How does a binder grip a greasy patch with charges of both signs along its edge? That is the problem posed by this Roadblock/LAMTOR2 domain-containing protein from Thermus, whose helices and strands present aliphatic side chains beside glutamates and arginines.

Target: MVGAEAIEALGREILEALKRRTGAEGEGYVLWGLTPAELITSLTGLAKEVPALVPRLPLYAERIRQGGFTLLVLLVGQEGEVYLVGTEAPLELLPRGVA

Starting nanobody: DVQLVESGGGLVQAGGSLGLSCAASGTNFDILLMGWYRQAPGKQREMVATSTSGGITSYADSAKGRFTISRDNAKNTVYLQMNSLKPEDTAVYYCNYLILKGVNKLTPYWGQGTQVTVSS

Predicted starting complex, target first:
Amino acid sequence: MVGAEAIEALGREILEALKRRTGAEGEGYVLWGLTPAELITSLTGLAKEVPALVPRLPLYAERIRQGGFTLLVLLVGQEGEVYLVGTEAPLELLPRGVA
Amino acid sequence: DVQLVESGGGLVQAGGSLGLSCAASGTNFDILLMGWYRQAPGKQREMVATSTSGGITSYADSAKGRFTISRDNAKNTVYLQMNSLKPEDTAVYYCNYLILKGVNKLTPYWGQGTQVTVSS
Repeated sequence: MVGAEAIEALGREILEALKRRTGAEGEGYVLWGLTPAELITSLTGLAKEVPALVPRLPLYAERIRQGGFTLLVLLVGQEGEVYLVGTEAPLELLPRGVA
Repeated sequence: DVQLVESGGGLVQAGGSLGLSCAASGTNFDILLMGWYRQAPGKQREMVATSTSGGITSYADSAKGRFTISRDNAKNTVYLQMNSLKPEDTAVYYCNYLILKGVNKLTPYWGQGTQVTVSS
């Protein structure tokens, strides 16, 4: 029903909204997964390539768990600022296989 | 604060048409996704149609060719035109908006639901 194209488009549009609201320039990342635990694993892996995430991982992991997030958008600014937006988007918006 | 107002449900004979609308009130937010979902008795809620803020639409297979989602961004309003209605389209229809307020809160808002009943 809802395919990966729709999820990716949503993530990119969230990223654009985040750029507008923050005024920040930087690299954007869209992560989505079947479970909050899988998202945390992906984020931890990304932190190996994006050092600015490392000191924030414990806080972000807790937010992902508490929010039940299945989609994350990150903006990593050129001055090291990090913005994270997550959502527990309805299962109908995500690929099937979500617990 | 964001409030959703749905309208347009009712009783219609098979083969007929019905239009639904849902408007969001409030300011200082970005609406990232607008959508219509439905729930028939004894079934789980299912997606019918969605539209991203950039205009990417998605439809359930059961809706393709019969239903059309559209939006009026100036009014923060989403529409669902339903044509060639069948009794199996009978359900409570809900709108849902994913809204970004601030820089770290993306929140789903659900309407109260409107009943659509299609009689044979």

Numbering is sequential along each chain, with no antibody scheme. Every structure and outcome here is computed, and none has been measured. Each mutant is compared with the parent, the best design so far.

## Mutant 1

Q: Does G55N+L100Y+G102Q+N104Y reduce affinity for the target?

A: Yes, predicted affinity falls. Binder Tyr104 gains contacts with target Arg63, Phe69, Leu84 and Gly86, and Tyr100 adds a hydrogen bond to target Arg21. However, binder positions 28 and 102 lose their backbone hydrogen bonds to that arginine, which may offset the gains.

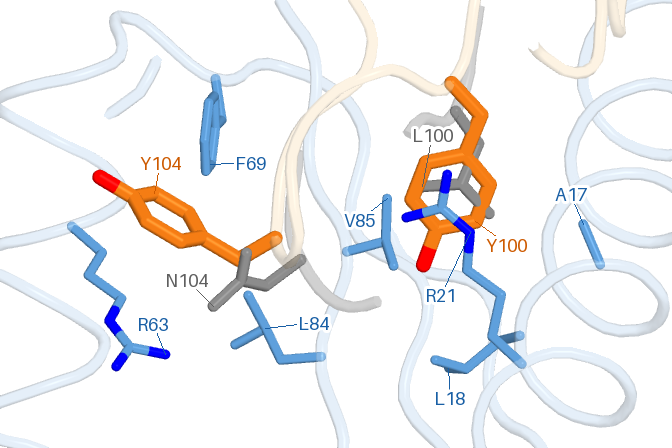
L100Y and N104Y near target Arg21, Arg63 and Phe69, with old side chains gray, new ones orange and target residues blue. The close-ups each come from a single predicted structure, whose polar contacts are dashed; a bond that most other predictions lack is treated as absent in the text.

## Mutant 2

Q: Does F29Y+G55E+L100F+G102S hold the target more firmly than the parent does?

A: No, far less firmly, by prediction. Binder Leu100 had rested against target Ala17 and Arg21, with Gly102 hydrogen-bonding to that arginine. The mutant has no reliable placement, so the cause is unclear.

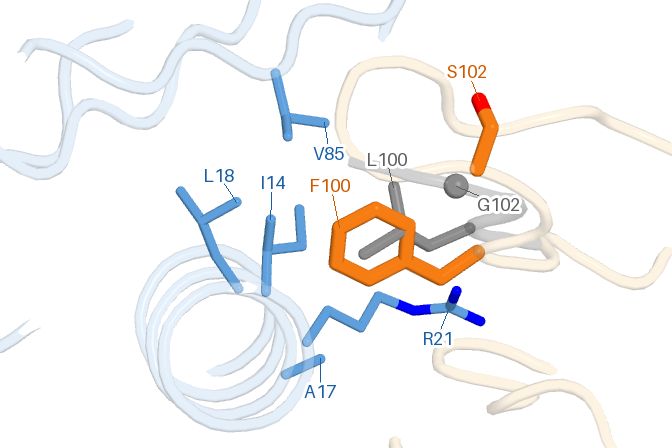
L100F and G102S beside target Ala17 and Arg21.

## Mutant 3

Q: Claim: V103L binds better than the parent. Agree or disagree?

A: Disagree; it is predicted to bind worse. In CDR3, leucine keeps valine's contacts with target Arg21 and Thr22 but loses Tyr83. Binder Leu100 and Leu106 also lose some packing, although Leu106 gains hydrogen bonds. The longer side chain may shift the loop.

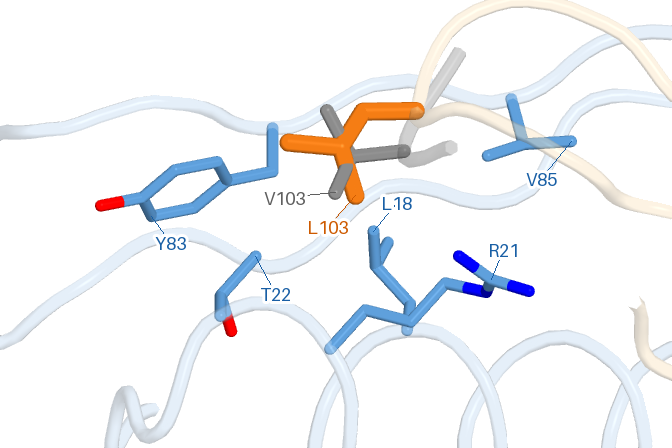
V103L among target Arg21, Thr22 and Tyr83.

## Mutant 4

Q: Would S58M be a stronger or a weaker candidate?

A: Stronger, the prediction suggests, and it becomes the parent. The CDR2 serine only grazed target Ala6, whereas methionine reaches target Glu92 and Leu93. Binder Leu98 also settles against target Leu10. A long, flexible, nonpolar side chain probably covers surface that serine left open.

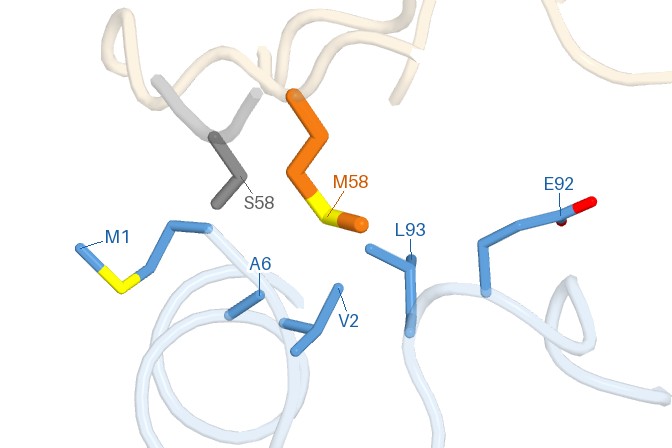
S58M near target Ala6, Glu92 and Leu93.

## Mutant 5

Q: Does G102S strengthen the binder's hold?

A: No, modelled binding gets much weaker. Both residues only brush target Arg21, and binder Leu98 loses target Leu10, too little to explain the drop. CDR3 may need a backbone shape that glycine adopts most easily.

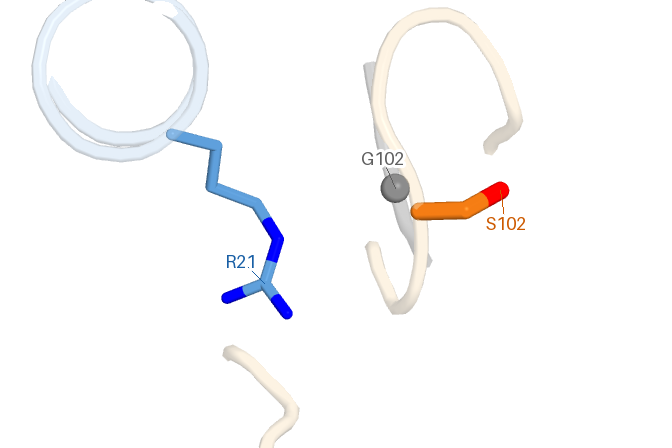
G102S beside target Arg21.

## Mutant 6

Q: Does K101P reduce affinity?

A: Yes, predicted affinity drops sharply, and no dependable complex emerges. Binder Lys101 hardly met target Arg21, so lost contact is an unlikely cause. Proline restricts the backbone and removes its amide hydrogen, which may distort CDR3.

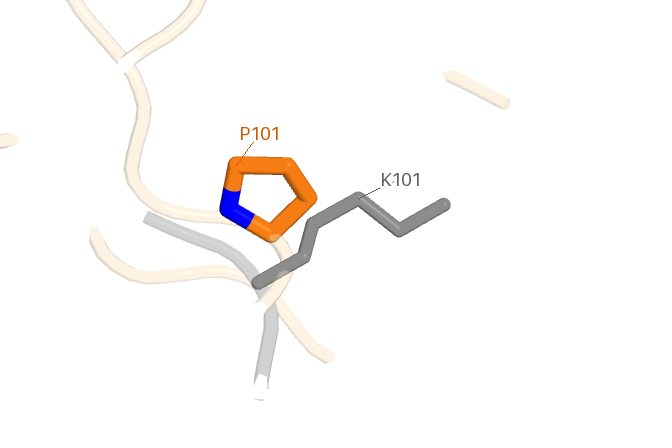
K101P in the binder, with no target residue near enough to draw.

## Mutant 7

Q: I'm curious: does N28F+D30T+L100H+V103G leave the target more firmly bound?

A: No, the expected hold is far looser, and the binding geometry is uncertain. Threonine cannot replace binder Asp30's salt bridges to target Arg20 and Arg21. The other substituted residues all contacted that same Arg21, so the damage may be shared.

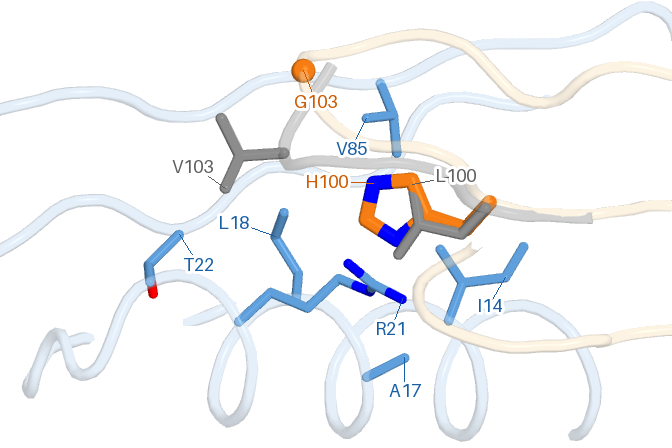
V103G and L100H, overlaid on the parent's pose, near target Ala17, Arg21 and Thr22.

## Mutant 8

Q: Claim: F29L+L100A+G102P+L106G beats the parent. Agree or disagree?

A: Disagree; computed binding is far worse, with no convincing fit. Binder Leu106 had covered target Ile14, Val85 and Thr87. Trimming it and Leu100 removes nonpolar bulk, while proline may strain the loop.

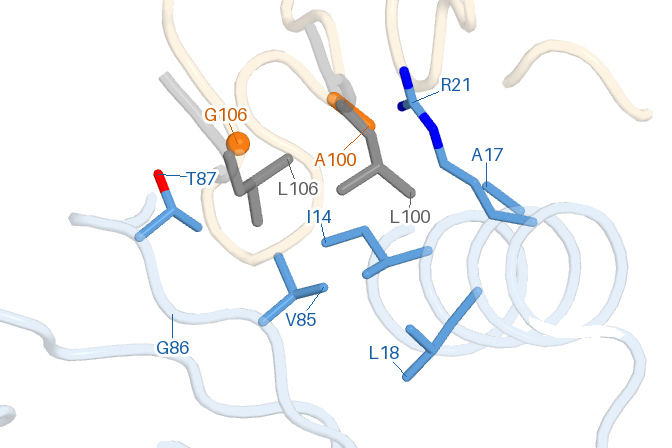
L106G and L100A near target Ile14, Ala17, Val85 and Thr87.

## Mutant 9

Q: Would G54D+L98W+V103Y+N104D be a stronger or a weaker candidate?

A: Much weaker, by prediction, and its orientation is unresolved. Binder Leu98 had lain against target Leu10 and Thr87, and binder Val103 against target Arg21 and Thr22. Aromatics may crowd these spots, and binder Asp54 could repel target Glu13.

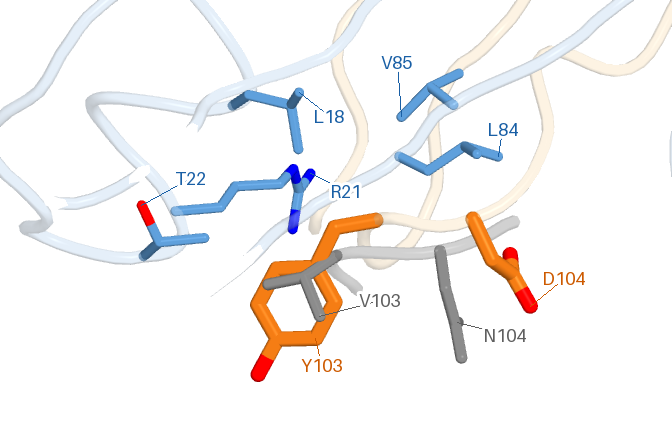
V103Y and N104D near target Arg21, Thr22 and Val85.

## Mutant 10

Q: Does L98K strengthen the grip?

A: No, predicted binding weakens greatly. Leucine nestled against target Leu10 and Thr87, while lysine merely skims Thr87 and Glu88. Binder Val103 also slips from target Arg21 and Thr22 to Leu18. A charge probably suits this nonpolar spot poorly.

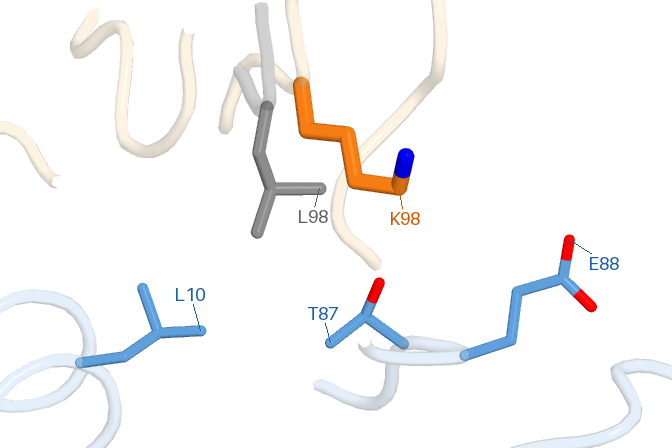
L98K beside target Leu10, Thr87 and Glu88.

## Mutant 11

Q: Does L100D lower affinity?

A: Yes, computed affinity falls steeply, leaving no trustworthy arrangement. Aspartate might seem a natural partner for target Arg21, but leucine leaned on both that residue and target Ala17. The position probably rewards nonpolar contact, perhaps along the arginine's carbon stem.

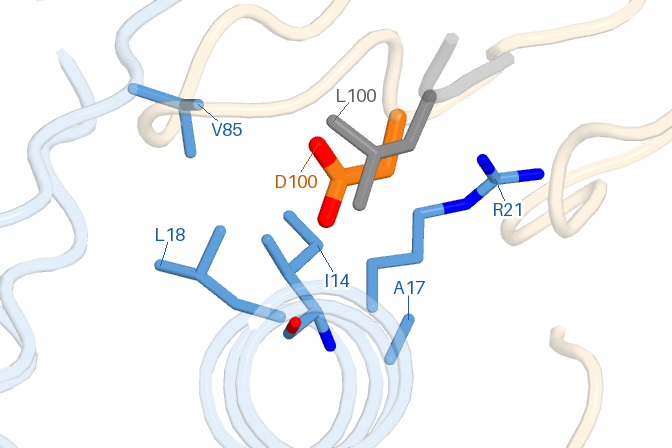
L100D, overlaid on the parent's pose, near target Ala17 and Arg21.

## Mutant 12

Q: Is the target held more firmly with L32Y+L33W+S53M+L106F?

A: No, much less firmly in the model, which cannot place the binder with confidence. The binder's leucines had covered target Leu10, Ile14 and Val85, where aromatic rings may be too bulky. Methionine also lacks the hydroxyl that binder Ser53 offered target Glu13.

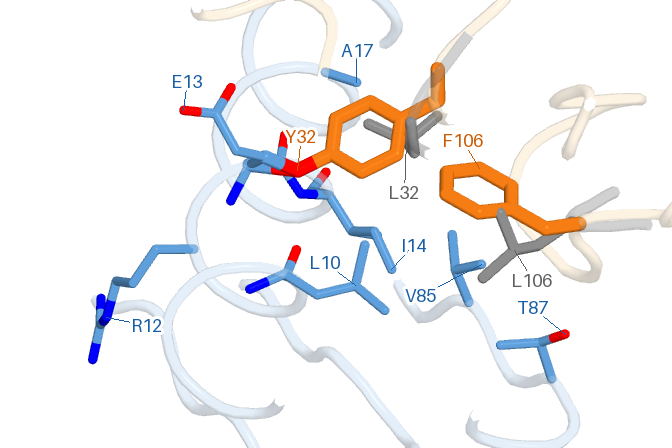
L106F and L32Y near target Glu13, Ile14 and Val85.

## Mutant 13

Q: Claim: L32I is a better binder than the parent. Agree or disagree?

A: Disagree; modelled binding is worse. This CDR1 residue keeps target Ile14 but loses Glu13, and binder Leu98 comes away from target Leu10 and Thr87. Branching nearer the backbone may unsettle the packing, despite some new contacts elsewhere.

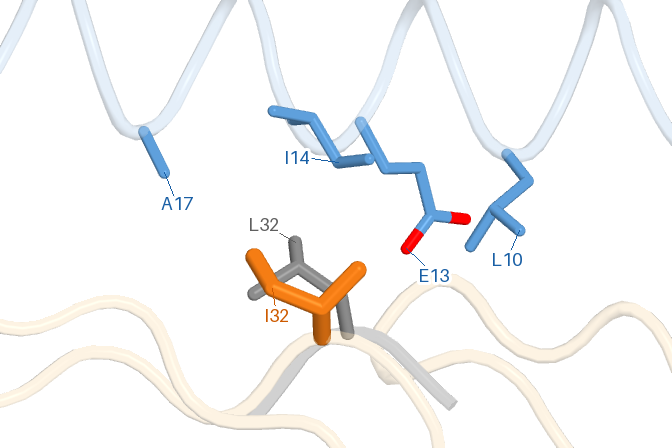
L32I beside target Glu13 and Ile14.

## Mutant 14

Q: Would I56F make a stronger or a weaker candidate?

A: Far weaker, the prediction says. The CDR2 isoleucine scarcely reached target Ala9, while phenylalanine lies across target Glu5, Ala6 and Ala9. Binder Leu98 loses target Thr87, but the contacts do not explain so large a decline. Touching more of the target is no guarantee of improvement.

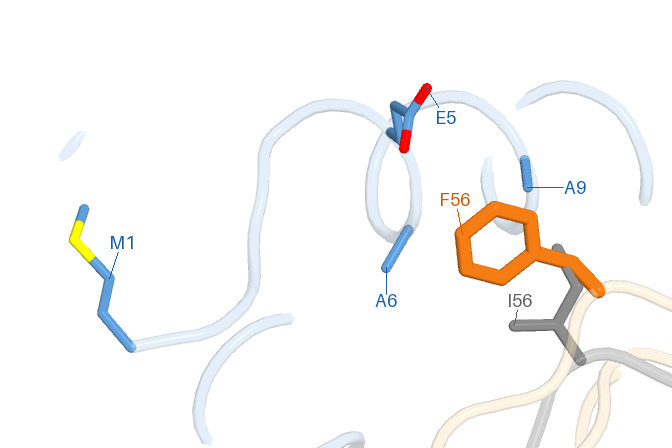
I56F near target Glu5, Ala6 and Ala9.

## Mutant 15

Q: Does T52I+S53R+N104D+K105S strengthen the binder's hold?

A: Yes, predicted binding is much stronger, and this becomes the parent. Binder Ile52 trades threonine's hydrogen bond to target Glu13 for nonpolar contact with target Ala6, Leu10 and Leu93. Binder Arg53 lies along that glutamate without serine's hydrogen bonds, close to the like charge of target Arg20. Binder positions 104 and 105 stay peripheral, while Gly102 regains its backbone hydrogen bond to target Arg21. Burying Ile52 is a plausible driver, but no mutant isolates it.

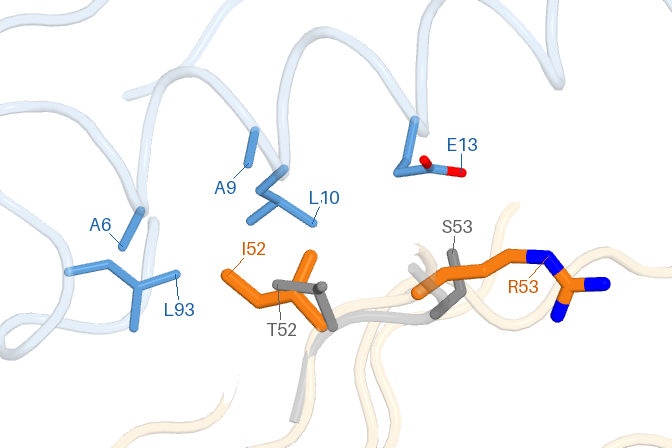
T52I and S53R near target Ala6, Leu10, Glu13 and Leu93.

## Mutant 16

Q: Does I52T+G54R+I56T+K101P reduce affinity?

A: Yes, expected affinity plunges, with no credible bound structure. The mutant gives up binder Ile52, which met target Ala6, Leu10 and Leu93, and binder Ile56, which met target Glu5. Because K101P was already damaging alone, this cannot tell us what Ile52 is worth.

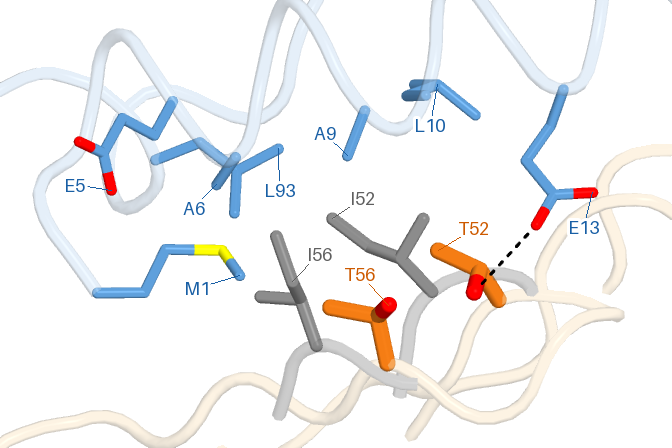
I52T and I56T near target Glu5, Ala6, Leu10 and Leu93.

## What this target wants

The best design is mutant 15, which carries T52I+S53R+S58M+N104D+K105S relative to the start. It is predicted to bind far better than the starting nanobody, with a confidently modelled interface.

Final sequence: DVQLVESGGGLVQAGGSLGLSCAASGTNFDILLMGWYRQAPGKQREMVATSIRGGITMYADSAKGRFTISRDNAKNTVYLQMNSLKPEDTAVYYCNYLILKGVDSLTPYWGQGTQVTVSS

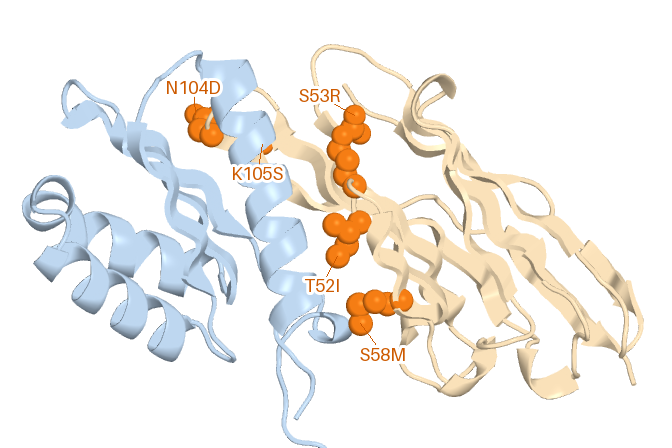
The final complex, with the target pale blue, the binder pale orange and side chains that differ from the start as orange spheres.

The predictions favor an aliphatic core. Binder Leu32, Leu33, Leu98, Leu100 and Leu106 cover target Leu10, Ile14, Ala17, Val85 and Thr87, while the binder's compact Val103 fits beside target Thr22 and Tyr83. Binder Met58 extends this surface to target Leu93, as does binder Ile52, though only the methionine shows a benefit on its own.

At the charged rim, the favored design keeps binder Asp30 paired with target Arg20 and Arg21, along with backbone hydrogen bonds from binder Asn28 and Gly102 to that same Arg21. The original hydrogen bonds to target Glu13 appear replaceable.

In the binder, the predictions argue against lysine at 98, aspartate at 100, proline at 101, phenylalanine at 56 and replacing Gly102. Aromatics in the core also fare badly, though they appear only in combinations. Even L32I and V103L lower predicted binding, so side-chain shape seems to matter along with greasiness.